Antibody Fv designs against a Streptomyces peptidase C39-like domain-containing protein

Target sequence: MIRGMVYAPFAEYARAEHGVDAEVHRDLTVGEIVELLDGGRQVIASVHYEIRRPHRPAPGRGGHLVLLTRRTAEGLLHFHNPSGIDADTRTAELPTDRFEPFFAGRGVSLP

Starting Fv, with heavy and light chains each numbered sequentially: VH: QVQLVQSGAEVKKPGASVKVSCKASGYTFLHHSMHWVRQAPGQGLEWIGKINARDGRTHFNQKFEDRATLTVDRSTSTVYMELSSLRSEDTAVYYCAKPRVFYLAYWGQGTTVTVSS VL: DIQMTQSPSSLSASVGDRVTITCRTSGNIRRKLAWYQQKPGKAPKLLIYNANSLADAVPSRFSGSGSGTDYTLTISSLQPEDFATYYCQHYDDDPYTFGGGTKVEIK

This is the structural model for those sequences.
Amino acid sequence: MIRGMVYAPFAEYARAEHGVDAEVHRDLTVGEIVELLDGGRQVIASVHYEIRRPHRPAPGRGGHLVLLTRRTAEGLLHFHNPSGIDADTRTAELPTDRFEPFFAGRGVSLP
Amino acid sequence: QVQLVQSGAEVKKPGASVKVSCKASGYTFLHHSMHWVRQAPGQGLEWIGKINARDGRTHFNQKFEDRATLTVDRSTSTVYMELSSLRSEDTAVYYCAKPRVFYLAYWGQGTTVTVSS
Amino acid sequence: DIQMTQSPSSLSASVGDRVTITCRTSGNIRRKLAWYQQKPGKAPKLLIYNANSLADAVPSRFSGSGSGTDYTLTISSLQPEDFATYYCQHYDDDPYTFGGGTKVEIK
């Protein structure tokens, strides 16, 4: 069962072993993602795998991790999806309304 | 421009319930949480809890967990706080507040609730 | 739960004075601390977030400092409009808690 990663041990490890100020977010909204990105943090977010096809209805929320890195000048969420089939799908830019239906509402923010 | 407009003052008897509304505008309601804070006359601020507007998940100060209920009406962008089994100690101004991520950046005007026999 | 001990509970100062308000916490809050100003009959107004970051439109005479369990709000040159009650608040984990407040009275 792939129901969310155990974020607390990961955050503890990142802080202890690498000096990275990781923060676990067990109840995170897309508006909070925007505020974290605009504040210079990155976010590992739990999303549904089918976010790679973002214009189709989301089958669910979670089970897969992506790295949100910034908000574009147009206000889009820029993220890396390691499960992308090619270079075009290994990075993506989505409006918050397109991202939200796939998003589990949890993740880890990083400096 | 973020605005939080709360319902009007309430006078209640001990043992009753009160339901305070907070209508939000100026931002995407479903993308944020809403917090509730109260302040008894001449006293400090006390955090009651928060609700995620998307899915209705709540987190409460344990002091209020048995008596407080937070709900949302997504069609009207409104959060409700209900406090039951009122006591005179519940006399306070009740605020809704919208955070920026975690800190409470925007506040409603407050709703005075008076509990008296 | 993290307890917030704010001191002093009140103070009187003259316009132009440097005012310092402290907030001690019962555990490390990792600089997840905000300061609020509240005037009578009004909602609190955010001044400082993340211990030392100035909120929008807040005058530069306000500053915050501290880490771990010890935090400070400083008003470098008190103005008549700074007559208010000031609260610290942590948001490191649930529940959020507030300090007891510091009432600043201008002589």

Nothing here has been assayed; all structures and effects on binding are model predictions.

Relative to the starting Fv, heavy p.Val101Pro is predicted to strengthen the association with the target. In CDR-H3, valine lies against target Glu32, Glu35 and Leu36, on a helix. Proline keeps these contacts but loses a backbone hydrogen bond to Glu35, while heavy Phe102 gains contact with target Glu32. The ring may stiffen the loop in a useful shape. This design becomes the reference, the best so far, on which further swaps are made.

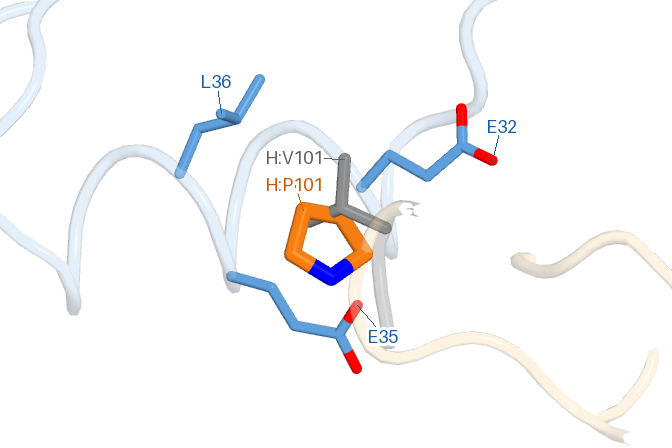
Heavy p.Val101Pro, with the old side chain gray, the new one orange, and target Glu32, Glu35 and Leu36 blue. Each close-up shows one of several predicted models, with close polar atoms joined by dashes; some don't hold up in repeat predictions, and the text doesn't count them.

Following heavy p.Phe102His, the modelled complex is far less stable. The CDR-H3 phenylalanine rests against target His25, Glu32 and Leu36. With histidine the Fv cannot be placed reliably, so its contacts are unknown. A smaller, more polar ring probably suits this partly hydrophobic patch poorly. Phe102 stays.

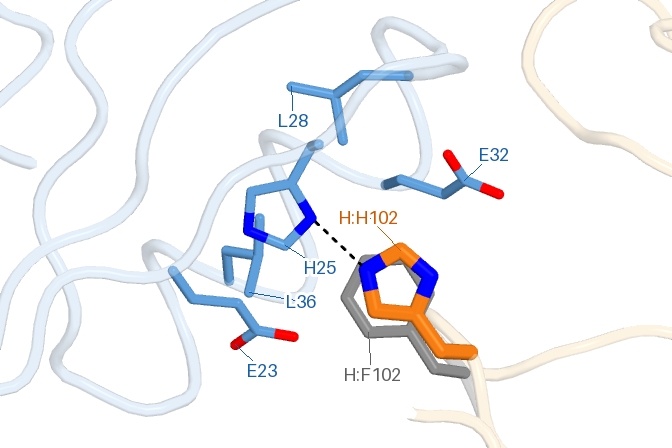
Heavy p.Phe102His near target His25, Glu32 and Leu36.

With heavy p.Arg57Pro, the Fv is expected to bind less avidly. The CDR-H2 arginine forms a salt bridge with target Asp27 and a hydrogen bond to the backbone of target Arg26. Proline merely leans on Asp27. The cost may lie in its constraint on the loop backbone rather than simply in the lost bonds. The swap is dropped.

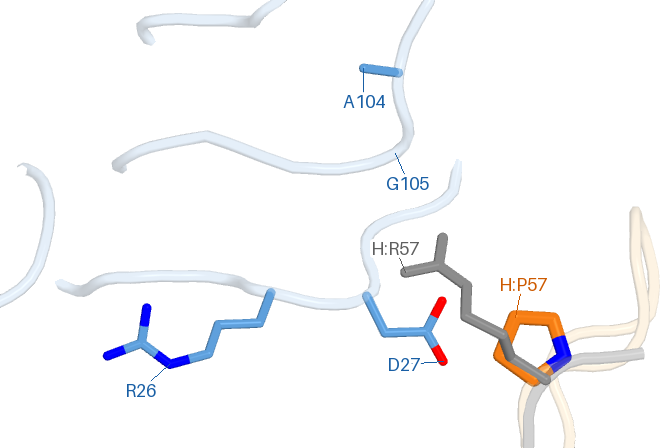
Heavy p.Arg57Pro near target Arg26 and Asp27.

The heavy p.His31Gln + p.Arg100Asn pair severely compromises predicted affinity. In the reference, CDR-H1 His31 touches target Val30 and hydrogen-bonds to target Asp97 and, through its backbone, to target Thr29 and Gly31. Arg100 in CDR-H3 lies against target Glu35. The new design yields no trustworthy binding geometry, and neither swap can be blamed individually. Both are discarded.

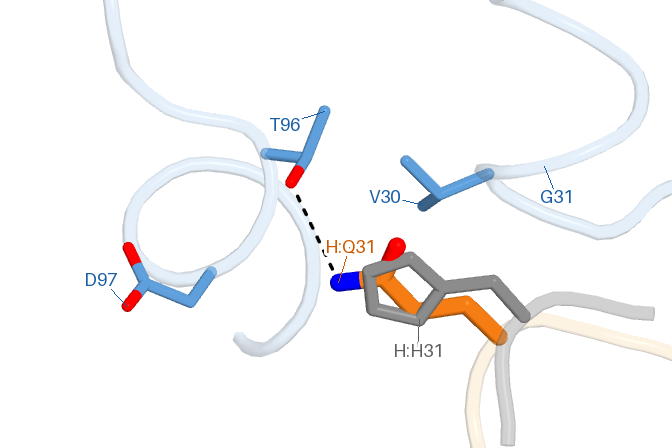
Heavy p.His31Gln near target Val30, Gly31 and Asp97.

Heavy p.Ser33Arg brings a large gain in computed affinity. The short CDR-H1 serine only grazes target Thr29 and Glu32. Arginine lies along Thr29, forms salt bridges with target Asp27 and Glu32, and hydrogen-bonds to the Asp27 backbone. Heavy Asn52 and Arg57 lose their hydrogen bonds to the target, but placing a positive charge between two carboxylates apparently outweighs that. This is the new reference.

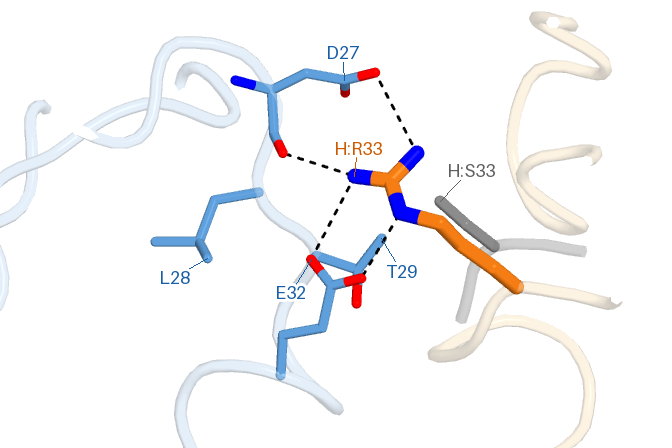
Heavy p.Ser33Arg with target Asp27, Thr29 and Glu32.

The heavy p.His31Asp + p.Arg33Lys design is predicted to bind better than the reference. Asp31 keeps the backbone bonds and the contact with target Val30, giving up histidine's contacts with target Thr96 and Asp97. Lys33 makes the same interactions as arginine, and heavy Asn52 and Arg57 recover their hydrogen bonds, perhaps because lysine leaves more room around target Asp27. The credit cannot be divided between the swaps, and both enter the reference.

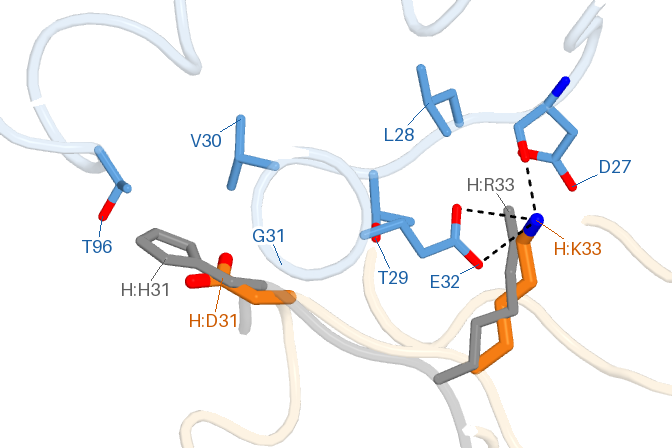
Heavy p.His31Asp + p.Arg33Lys with target Asp27, Thr29, Val30 and Glu32.

Relative to this reference, heavy p.Arg57Tyr leaves the predicted association about the same. Tyrosine only brushes target Asp27, so arginine's salt bridge there and its bond to the target Arg26 backbone disappear. They seem dispensable, at least with heavy Lys33 also engaging Asp27, which supports a backbone explanation for the earlier proline result. Arg57 is retained.

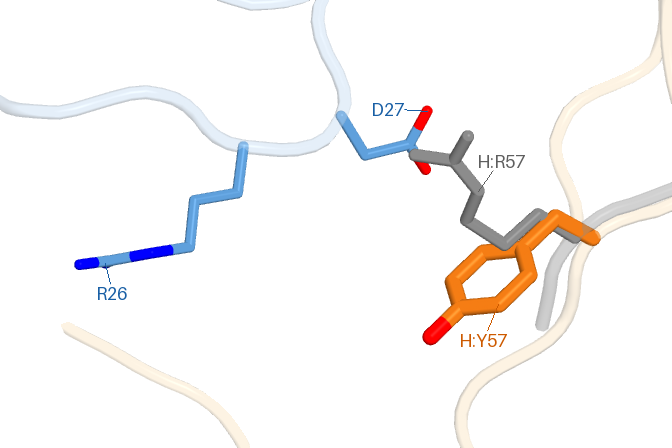
Heavy p.Arg57Tyr near target Arg26 and Asp27.

Following heavy p.Asn52Ser, the modelled complex is about equally stable. The CDR-H2 asparagine hydrogen-bonds to target Asp27, whereas the shorter serine makes only glancing contact with target Thr29. Heavy Phe102 gains contact with target Leu28 and a few polar contacts lapse elsewhere. The asparagine's bond appears to add little, and the reference stands.

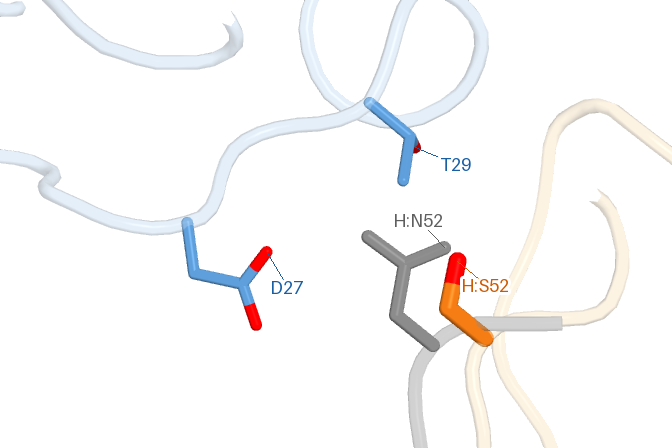
Heavy p.Asn52Ser near target Asp27 and Thr29.

With heavy p.Asp31Thr + p.Arg54Gln, the Fv is expected to bind less avidly. Thr31 reproduces the aspartate's contacts. In CDR-H2, Gln54 touches target Thr29 and replaces arginine's salt bridge to target Glu100 with a neutral hydrogen bond. Heavy Arg57 and Arg100 also lose contacts. The missing charge pair is a plausible cause, but threonine may contribute, and neither swap is kept.

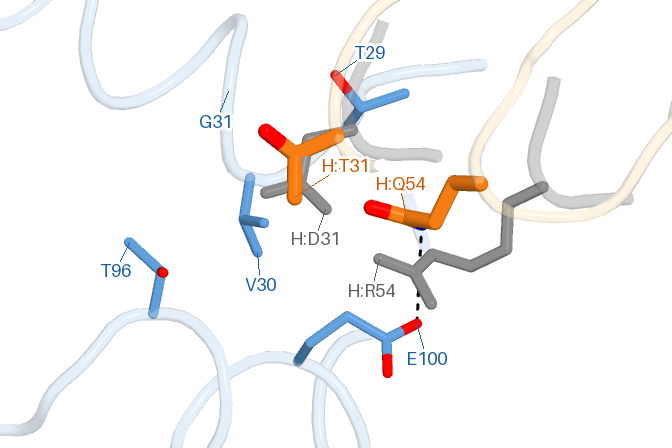
Heavy p.Asp31Thr + p.Arg54Gln with target Thr29, Val30 and Glu100.

The heavy p.Arg100Tyr swap essentially spares predicted affinity. Both side chains rest against target Glu35, and arginine makes no salt bridge there to lose. This suggests that the position offers contact surface more than charge. The reference keeps arginine.

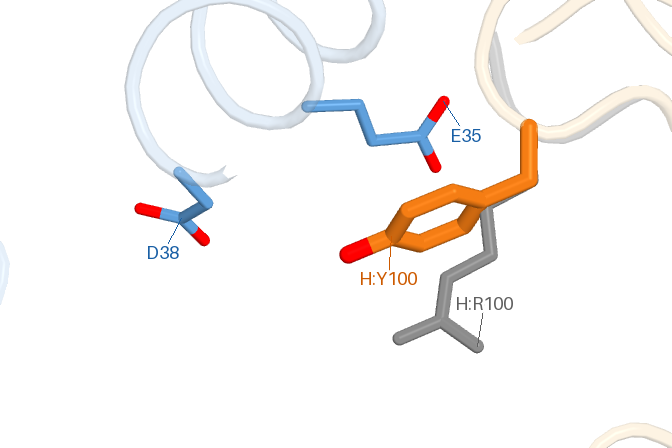
Heavy p.Arg100Tyr near target Glu35 and Asp38.

Heavy p.Phe102Leu + light p.Arg30Gln gives a loss in computed affinity. Leucine is hydrophobic but hardly reaches target His25 and no longer covers target Glu32 or Leu36. In CDR-L1, glutamine removes an unfavorable like-charge approach to target Arg15, but also a salt bridge with target Asp21. Either swap could be responsible, though the result fits a need for a broad nonpolar ring at heavy 102. Both are set aside.

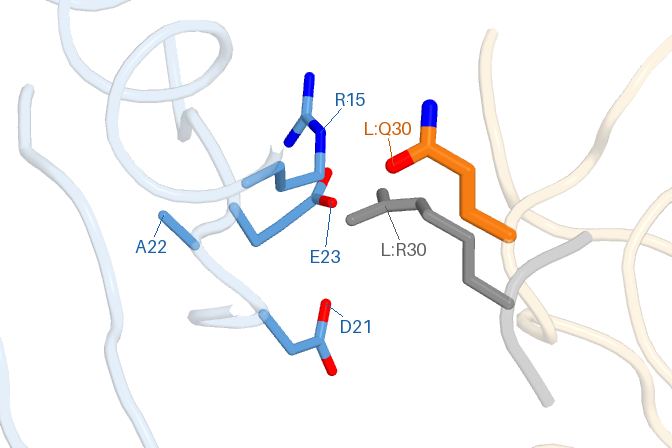
Light p.Arg30Gln near target Arg15, Asp21 and Glu23.

The heavy p.Asp31Thr + p.Lys33Arg design is predicted to bind worse. Thr31 holds the backbone bonds but loses contact with target Val30. Arg33 keeps both salt bridges yet fits less closely against target Asp27 and Glu32, and heavy Asn52 and Arg57 again lose their hydrogen bonds. Crowding by arginine is possible, although the swaps are not separated. Asp31 and Lys33 stay.

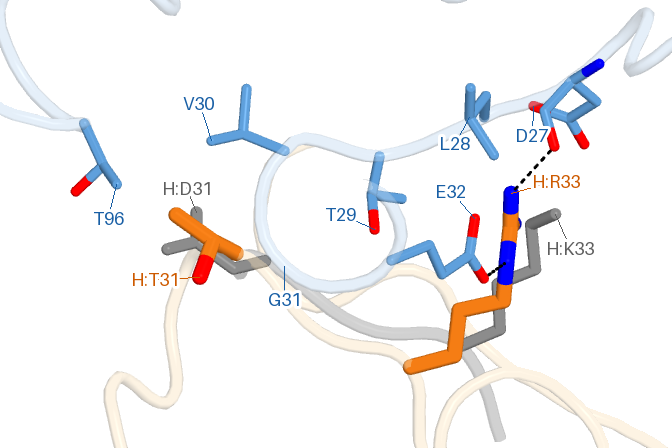
Heavy p.Asp31Thr + p.Lys33Arg with target Asp27, Thr29, Val30 and Glu32.

Relative to the reference, heavy p.Asp31Gly weakens the predicted association. The backbone bonds to target Thr29 and Gly31 survive, but the contact with target Val30 goes, and heavy Arg54 moves near the like-charged target Arg61. Made alone, this swap indicates that the side chain matters, possibly by covering Val30 and steadying the loop. Glycine is not adopted.

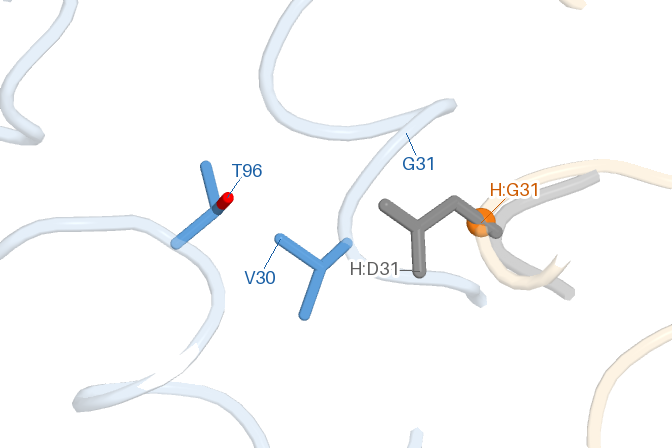
Heavy p.Asp31Gly near target Val30, Gly31 and Thr96.

Following heavy p.Asp31His + p.Lys33Tyr, the modelled complex is less stable. His31 regains its hydrogen bond to target Asp97. Tyr33 touches target Thr29 and hydrogen-bonds to target Asp27, but being neutral it cannot replace lysine's salt bridges to Asp27 and Glu32. That loss is a likely cause, though histidine may share in it. The reference is unchanged.

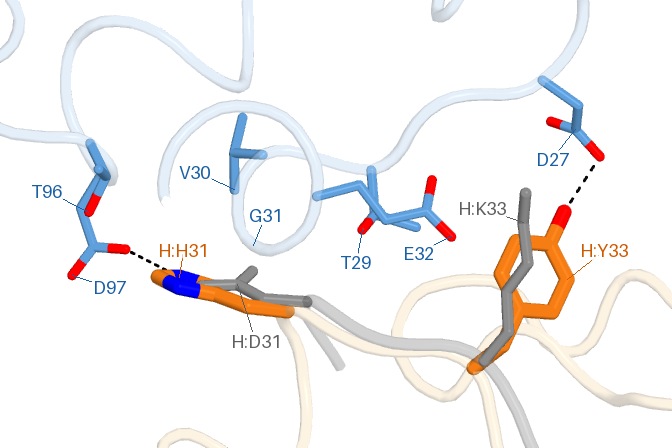
Heavy p.Asp31His + p.Lys33Tyr with target Asp27, Thr29, Glu32 and Asp97.

With heavy p.Pro99Ser, the Fv is expected to bind much as before. Both residues sit in CDR-H3 at the fringe of target Glu35, scarcely meeting it. Heavy Lys33 loses its salt bridge with target Asp27, and the contacts do not explain why this carries no clear cost. Proline remains.

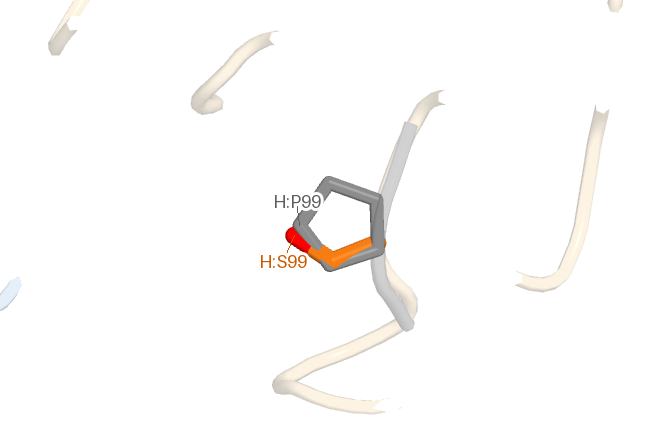
Heavy p.Pro99Ser, with no target residue near enough to be drawn.

The heavy p.Lys98Arg swap has no clear effect on predicted affinity. At the base of CDR-H3, either side chain forms a salt bridge with target Glu35, so the two positive groups appear interchangeable. Lysine stays in the reference.

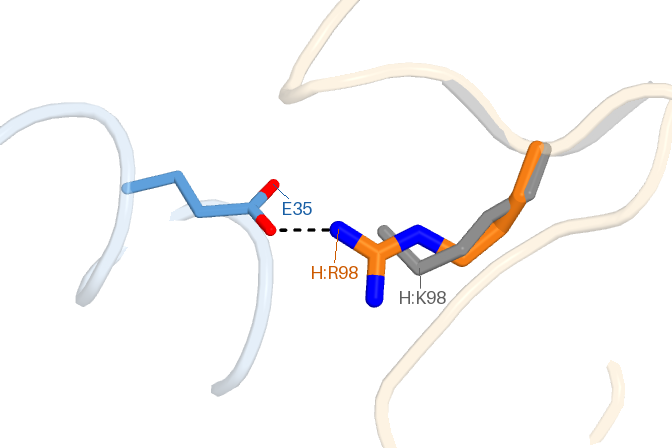
Heavy p.Lys98Arg with target Glu35.

Heavy p.Asn52Gly produces no appreciable change in computed affinity. Glycine has no lasting contact with the target, but heavy His59 picks up a hydrogen bond to target Asp27, perhaps standing in for the asparagine's. As with serine, the position seems tolerant of small residues. The swap is not carried forward.

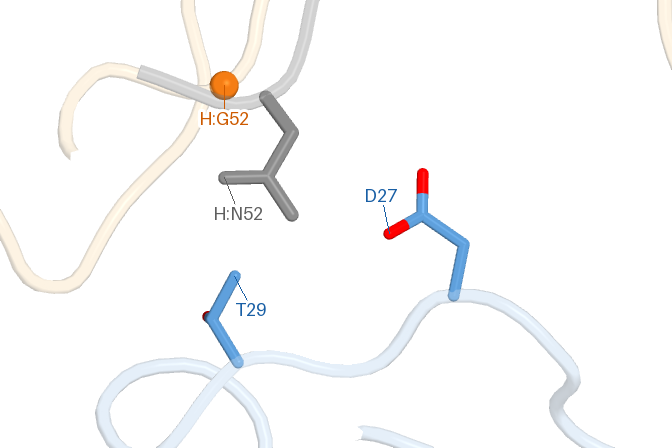
Heavy p.Asn52Gly near target Asp27 and Thr29.

The best design overall carries heavy p.His31Asp + p.Ser33Lys + p.Val101Pro. It is predicted to bind far better than the starting Fv, and its interface is modelled with confidence.

Final sequence: VH: QVQLVQSGAEVKKPGASVKVSCKASGYTFLDHKMHWVRQAPGQGLEWIGKINARDGRTHFNQKFEDRATLTVDRSTSTVYMELSSLRSEDTAVYYCAKPRPFYLAYWGQGTTVTVSS VL: DIQMTQSPSSLSASVGDRVTITCRTSGNIRRKLAWYQQKPGKAPKLLIYNANSLADAVPSRFSGSGSGTDYTLTISSLQPEDFATYYCQHYDDDPYTFGGGTKVEIK

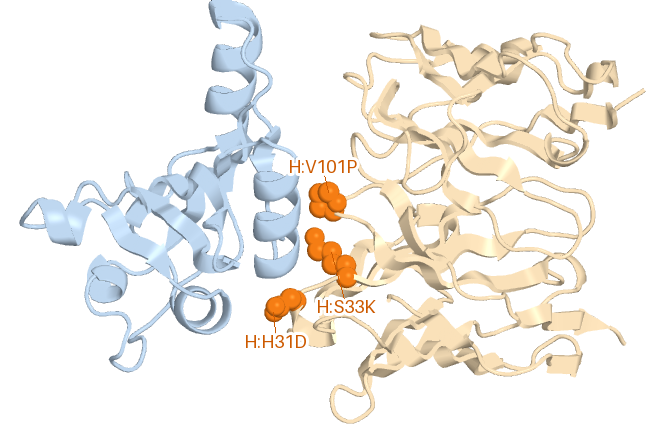
The whole final complex, with the target pale blue, the Fv pale orange and the changed side chains as orange spheres.

The predictions favor a binder that meets the target's acidic stretch from Asp27 to Glu35 with well-placed positive charge. The clearest case is heavy 33, where a long basic side chain reaches both target Asp27 and Glu32; lysine, together with Asp31, does best. Heavy 31 anchors the Fv to target Thr29 and Gly31 through its backbone and benefits from a side chain against target Val30. In CDR-H3, the models prefer proline at heavy 101 against the target helix and phenylalanine at heavy 102 over target His25 and Leu36.

Lysine or arginine serves at heavy 98, opposite target Glu35. Arginines at heavy 54 and light 30 also seem worth keeping, though they are only changed alongside other swaps. There is predicted latitude for serine or glycine at heavy 52, serine at heavy 99, and tyrosine at heavy 57 or 100. The predictions argue against histidine at heavy 102, proline at heavy 57, glycine at heavy 31, an uncharged residue at heavy 33, and the combination of heavy Gln31 with Asn100.